Mutating a minibinder against a bacterial phytanoyl-CoA dioxygenase family protein

Target sequence: MIKPGGEESKETNWHQDAPYWPMEQIGALSAWIAVDDVAIENGCVQFIPGSHKYGRLDPVALGTEGASVLKDIEGTDIANNIDPVIIEMEAGGLTFHHGCTFHYASSNRTEKPRRALAIIYIPDYITYNGRWDAGGAEDLELGKPFTGPRHPILATG

Starting binder, 63 residues: MKFELQDGILELDKDGKLTLKSKEEKSDEEKKMILEGILMFSQYDFEVISSSKKEIRVKLVLK

Computed backbone of the complex, before any changes:
């Protein structure tokens, strides 16, 4: 994820990652890695703890004004009492979140681009659902686990 | 920053360069395929800086 500097930068509104992934089941984790220093001023990530318990909801049309996963939980205590955890990190810092966790990133109000890398940890019970048009799915077979030369087994600490 | 793999280590440095260090010798193609999978869901592609029997070092570039 990169956020350009200056007036052109926009927020990434509240959403889950899992609805966008080509996975039949839930449980994959995102390792979010700061390539540059991240702070509120340049679009650090914010999380709503416990929000993964709503499971995988419909994907949010990011880039559409007002689009937010919070609309799917209107009237709940979480939607009425948003208390996000704000994650500021030095470059090389890392945070993990469940693919169903609600998260947000403010606009980058500085003049420098902000870079982040997401690496996805996919449990072995998750199967490919065939809905991926970008590269990387060359070894994958519909209804089968994420295996093959592009999908090494990662050790989790 | 280091990530442990079953058969090696993935490191990201402060310059945004990514290094895969494997426990066993791997061809350039095998090492590149591992990186393609790791970056599958990201905005990044990569350009190889150096490669040896047990290591490949790359620069992250936008797709």
């Amino acid at each position: 994820m990169i956020k350009p500097g200056g007036e052109e930068s926009k927020e990434t509104n509240w959403h889950q990652d899992a609805p966008y992934w080509p996975m039949e089941q839930i449980g994959a984790l995102s390792a979010w890695i700061a390539v540059d220093d991240v702070a509120i001023e340049n679009g650090c990530v914010q999380f709503i703890p416990g929000s993964h318990k709503y499971g995988r909801l419909d994907p949010v049309a990011l880039g559409t004004e007002g689009a937010s996963v919070l609309k799917d939980i209107e009237g709940t205590d979480i939607a009425n009492n948003i208390d996000p955890v704000i994650i500021e990190m030095e470059a090389g810092g890392l945070t993990f979140h469940h693919g169903c966790t609600f998260h947000y990133a403010s606009s980058n109000r500085t003049e420098k681009p902000r870079r982040a890398l997401a690496i996805i940890y996919i449990p072995d019970y998750i199967t490919y659902n065939g809905r991926w048009d970008a590269g990387g799915a060359e070894d994958l077979e519909l209804g089968k686990p994420f295996t093959g030369p592009r999908h090494p087994i990662l050790a989790t600490g | 920053m280091k990530f442990e793999l079953q058969d090696g280590i993935l490191e990201l440095d402060k310059d945004g360069k990514l290094t895969l260090k494997s426990k066993e010798e791997k061809s350039d193609e095998e090492k590149k395929m591992i990186l393609e999978g790791i970056l599958m869901f990201s905005q990044y592609d990569f350009e190889v800086i150096s490669s040896s029997k047990k290591e490949i070092r790359v620069k992250l570039v936008l797709k």

The site on this dioxygenase family protein combines largely hydrophobic strands, including Ile33 and Leu117 to Tyr121, with loops around Trp21, Trp132 and Pro149 to Ala155. The binder meets it with a helix, several strands and their loops. All structures and outcomes here are computed; nothing is measured.

The first design is M33E+M40K. In the binder's helix, Met33 rests on target Pro149 and Arg150, and Met40 on target Trp132, Gly136 and Ala137. Predicted binding is greatly weakened relative to the start, which is kept. No reliable pose emerges, possibly because both charges land on largely nonpolar surfaces.

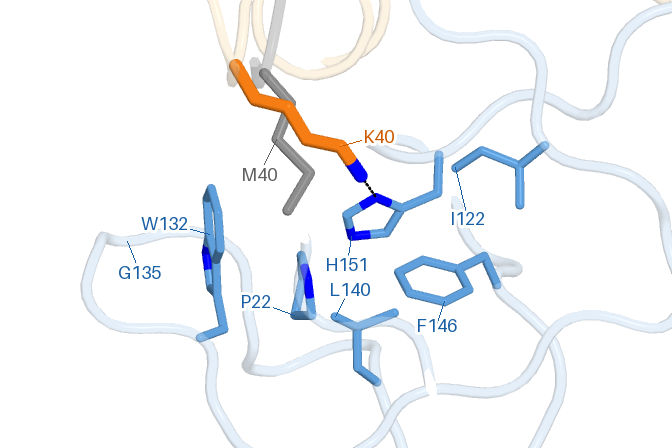
M40K near target Trp132, Phe146 and His151, with the old side chain gray, the new one orange and target residues blue. In every panel, a dashed line is a polar contact in that particular model; the discussion ignores those that don't recur across predictions.

M40S+Q43D changes Met40 along with Gln43, which touches target Met1 and hydrogen bonds to the Ile2 backbone. Here the computed call is that binding is sharply down. The binder cannot be placed with confidence; serine may be too short to replace methionine's packing.

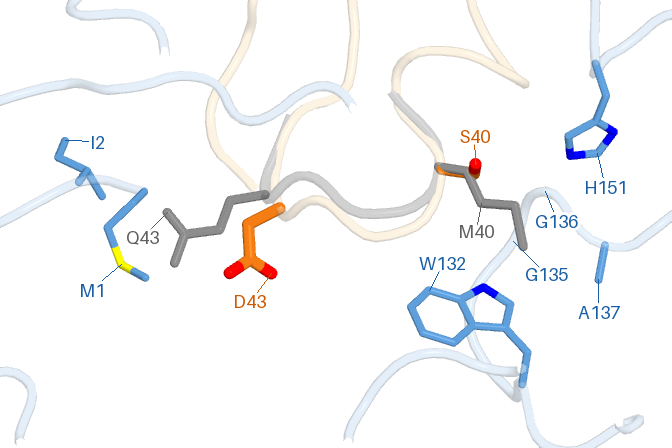
M40S+Q43D laid onto the earlier pose, near target Met1, Ile2 and Trp132.

L5Y+I34V alters Leu5, a loop residue against target Leu154, and Ile34, a helix residue against target Pro152. The predicted verdict is beneficial, and both mutations carry forward. Tyr5 spans Pro152 and Leu154, Val34 keeps Pro152, and binder Asp15 gains a hydrogen bond to target Arg115. Aromatic rings pack well on proline, which may explain the gain.

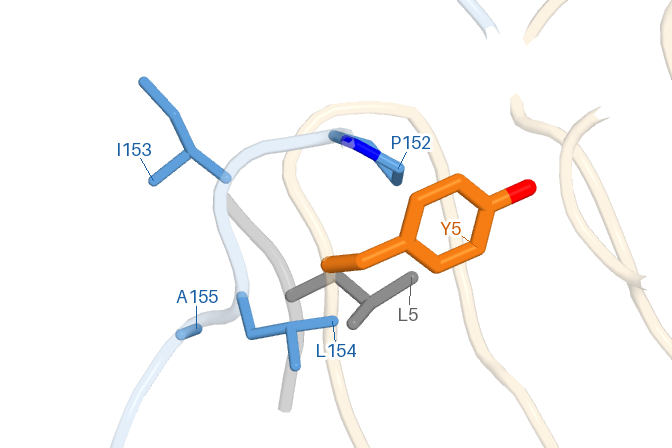
L5Y beside target Pro152 and Leu154.

In M1E+L39F, the binder's original Met1 lies on target Ile33 and Leu94, while Leu39 grazes target Leu117. Bearing these mutations, the binder is expected to bind far less strongly, so both are dropped. Its pose is uncertain, but glutamate plausibly suits that greasy patch poorly.

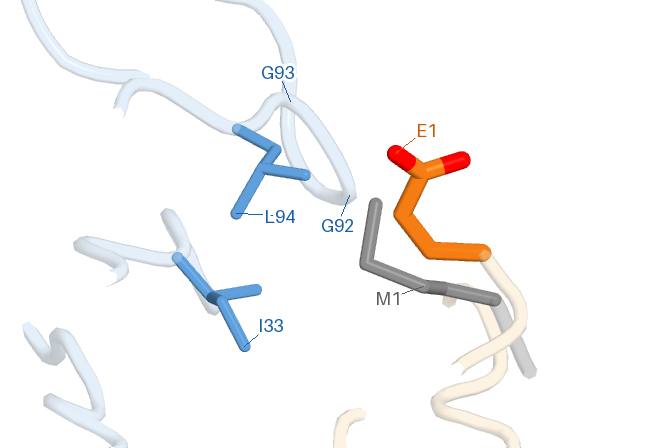
M1E beside target Ile33 and Leu94.

F3I+E4K changes the first strand, where Phe3 contacts target Ile33 and Ile119, and Glu4 pairs its backbone with target Ala155. In the modelled complex, this variant binds more favorably than the best design so far and replaces it. Both new residues only brush the target, and the Asp15 bond goes. However, binder Leu12, Leu18 and Glu36 gain packing on target Val35, Leu117 and Arg150, respectively, so the benefit may come from the binder settling differently.

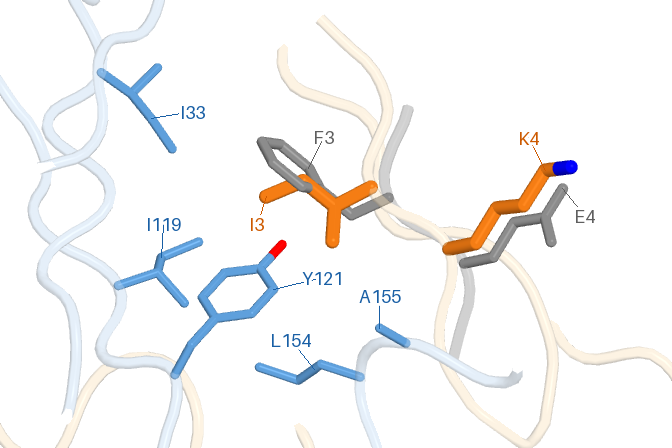
F3I+E4K near target Ile33, Ile119 and Ala155.

D15N+M40F replaces Asp15, which skims target Arg115, and Met40, still on target Trp132, Gly136 and Ala137. The predicted effect on affinity is strongly detrimental, and neither is kept. The new residues have the same partners, so contacts do not explain the loss.

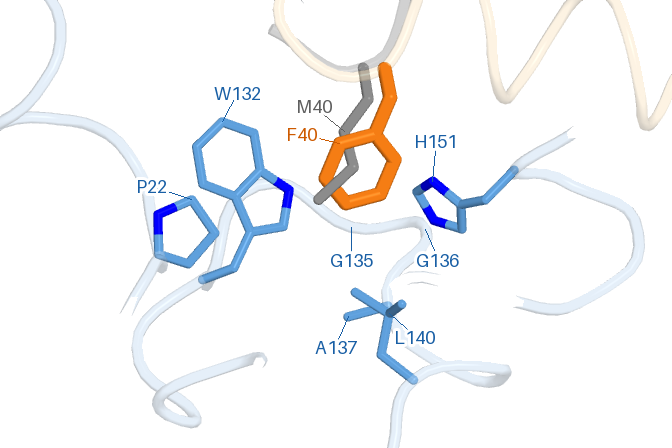
M40F near target Trp132, Gly136 and Ala137.

L39N+L62Y swaps two leucines: Leu39 at the edge of target Leu117, and Leu62 against target Ile2. Computed binding is much weakened, and the pair is discarded. Tyr62 keeps Ile2, but Asn39 has no lasting contact. Although the binder gains contacts with target Ala116 and Ala118, Met40 loses target Ala137. Asparagine is a poor helix former, which could contribute.

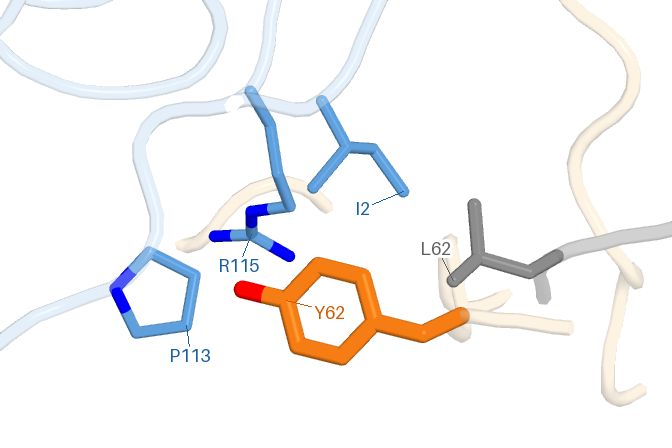
L62Y near target Ile2, Pro113 and Arg115.

M40K+F41L changes Met40 and its neighbor Phe41, which nestles among target Trp21, Pro22, Met23, Ile120, Ile122 and Trp132. The prediction has binding far down, so neither stays. Lys40 retains only Trp132, and Leu41 only Trp21, Ile120 and Trp132. Lost hydrophobic packing is the likely cost.

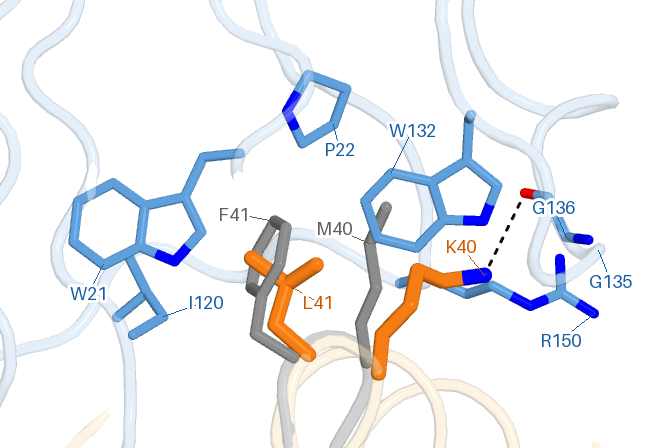
M40K+F41L near target Trp21, Ile120 and Trp132.

V34L+F41L pairs the same Phe41 replacement with a change to Val34, which sits on target Pro152. The modelled verdict is strongly detrimental, and the design is set aside. Leu34 keeps Pro152, but Leu41 misses target Met23 and Ile122. Leucine probably underfills this pocket, though it is never tested alone.

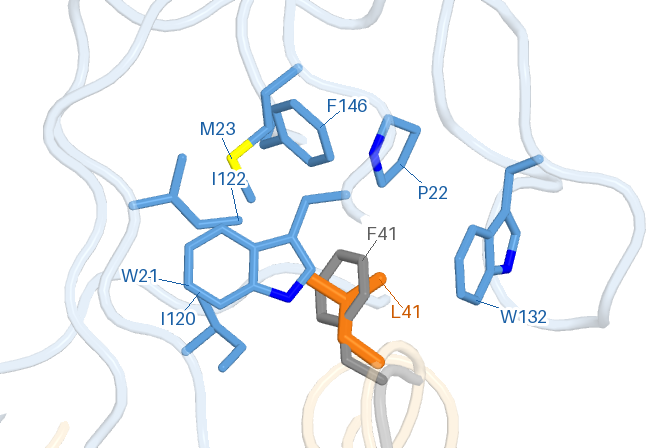
F41L among target Trp21, Met23, Ile120 and Ile122.

M1V+M33G replaces binder Met1, now on target Ile33 and Gly92, and Met33, on target Pro149 and Arg150. With these mutations the binder is predicted to bind much less strongly, so they are not retained. Val1 keeps both partners, whereas Gly33 hardly reaches Arg150. Glycine removes the side chain and may also loosen the helix.

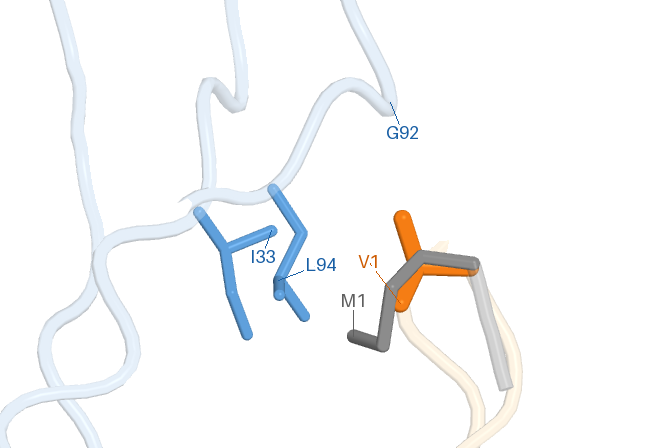
M1V beside target Ile33 and Gly92.

M33Q+F41W changes that same Met33 along with Phe41 in the target's Trp21 pocket. In the computed complex, the variant binds more favorably than the best design so far, and both mutations carry forward. Gln33 preserves methionine's contacts, while Trp41 keeps all of phenylalanine's and adds target Phe146. Binder Ser42, Tyr44 and Lys63 gain hydrogen bonds to the target backbone at Ala118, Met1 and Ala134, respectively. A fuller pocket is a plausible reason, though the two mutations cannot be separated.

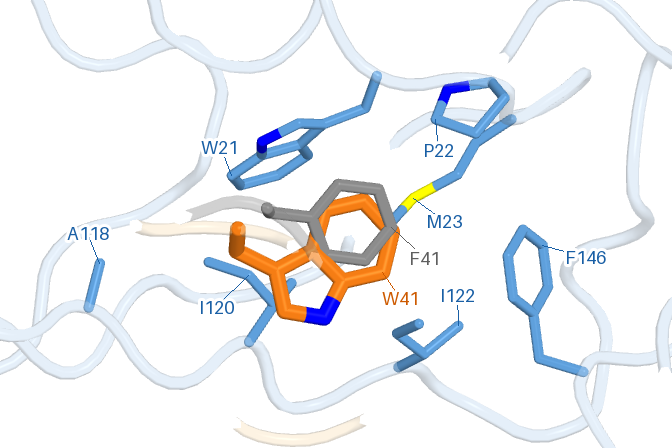
F41W among target Trp21, Ile120, Ile122 and Phe146.

M1A+L62I alters both ends of the binder: Met1 on target Ile33 and Gly92, and Leu62 on target Ile2. The expected effect on affinity is severely detrimental, and both are rejected. Ile62 keeps its partner, but Ala1 loses Ile33, and binder Gln6 and Leu18 also lose contacts. Methionine's reach may help seat these strands.

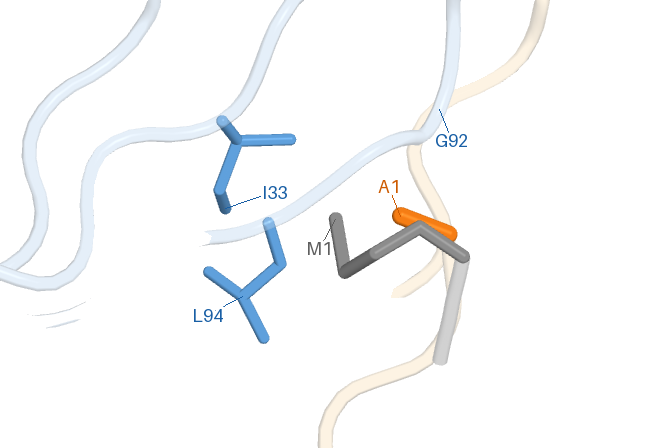
M1A beside target Ile33, Gly92 and Leu94.

Q33M+M40W changes Gln33, on target Pro149 and Arg150, and Met40, now on target Trp132, Gly136 and His151. Predicted binding is greatly weakened, so the best design so far stands. Met33 keeps the same partners. Trp40 leaves Trp132, hydrogen bonds to the target's Gly135 backbone and touches Phe146, while Trp41 loses target Met23, Ile122 and Phe146. The adjacent tryptophans seem to compete for room.

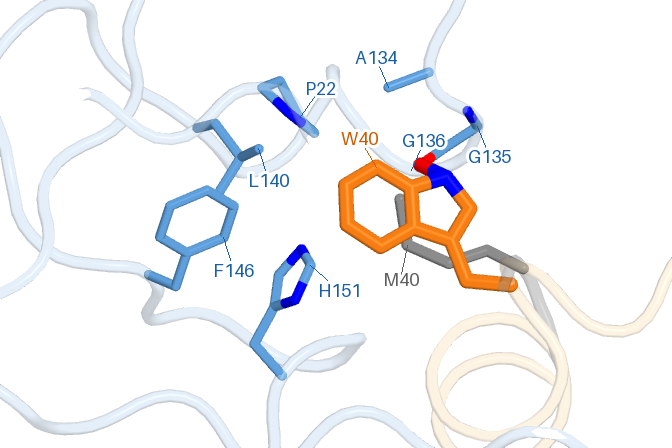
M40W near target Gly135, Phe146 and His151.

In E36D+L62R, the original Glu36 forms a salt bridge with target Arg150, and Leu62 leans on target Ile2. The computed call is that binding is down, and the pair is dropped. Asp36 keeps the salt bridge, but Arg62 finds no stable partner and Gln6 loses a hydrogen bond to target Ile153. Giving up the nonpolar Ile2 contact may be part of the cost.

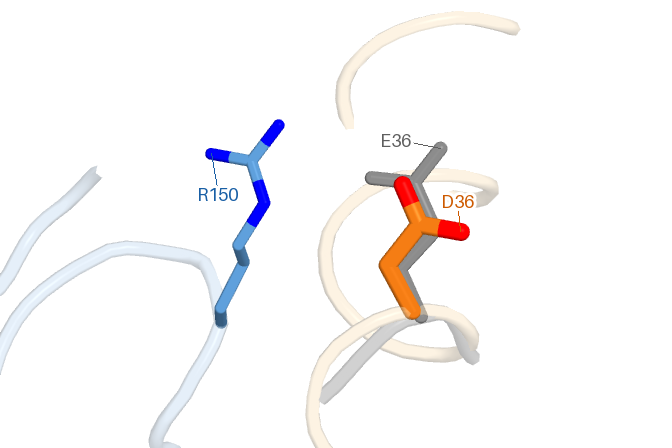
E36D beside target Arg150.

M40Y+S42I replaces Met40, beside target Trp132, and Ser42, which hydrogen bonds to the target backbone at Met1 and Ala118. The predicted verdict is heavily detrimental, and neither is adopted. There is no trustworthy pose to inspect, but isoleucine lacks serine's hydroxyl, and both larger side chains could crowd the interface.

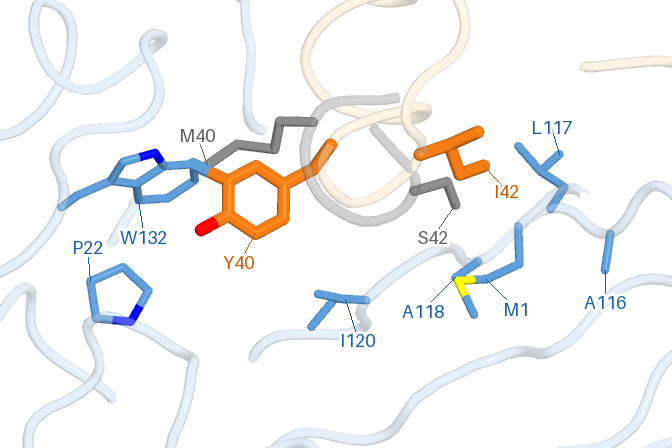
M40Y+S42I near target Met1, Ala118 and Trp132.

K4F+Y44V changes Lys4, which lies against target Ala155 and pairs with its backbone, and Tyr44, which contacts target Met1, Ile2 and Leu117 and hydrogen bonds to the Met1 and Ala116 backbones. Bearing these mutations, the binder is modelled to bind less strongly, so they are left out. Phe4 only grazes the target, and Val44 loses Leu117 and the hydrogen bonds. Either loss could account for the result.

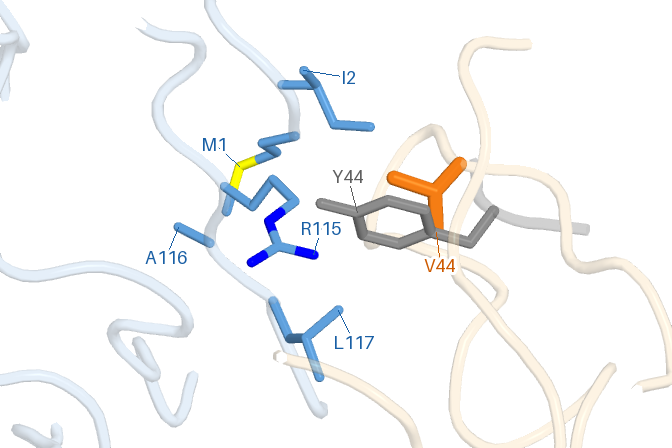
Y44V near target Met1, Ile2, Ala116 and Leu117.

The best design overall is F3I+E4K+L5Y+M33Q+I34V+F41W, with a confidently modelled interface and far better predicted binding than the start.

Final sequence: MKIKYQDGILELDKDGKLTLKSKEEKSDEEKKQVLEGILMWSQYDFEVISSSKKEIRVKLVLK

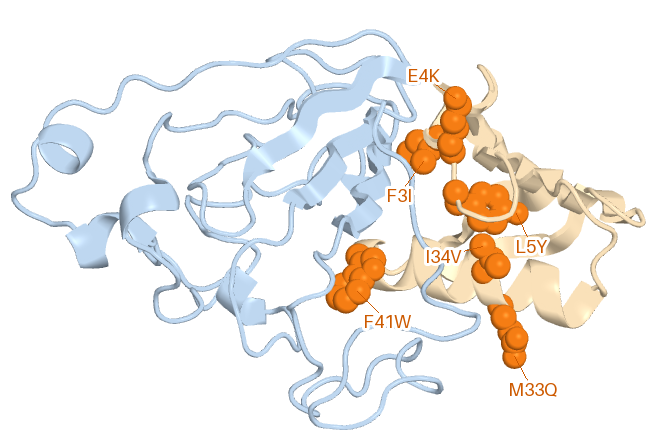
The final complex, with the target pale blue, the binder pale orange and side chains that differ from the start as orange spheres.

Since mutations come in pairs, preferences at single positions are inferences. The predictions favor a large aromatic at binder position 41, filling the target pocket around Trp21, Ile122 and Phe146, with flexible methionine beside it at 40. They also favor tyrosine at 5 and valine at 34 against target Pro152, a long uncharged side chain at 33, and an acid at 36 facing target Arg150. Around these, binder Met1 and Leu62 supply nonpolar packing, while Lys4, Gln6, Ser42 and Tyr44 hydrogen bond to the target backbone.

The predictions disfavor designs with a charged, small or aromatic residue at binder position 40, leucine at 41, or glycine or glutamate at 33. Every tested design that replaces binder Met1, Leu39, Ser42, Tyr44 or Leu62 is also predicted to bind more weakly.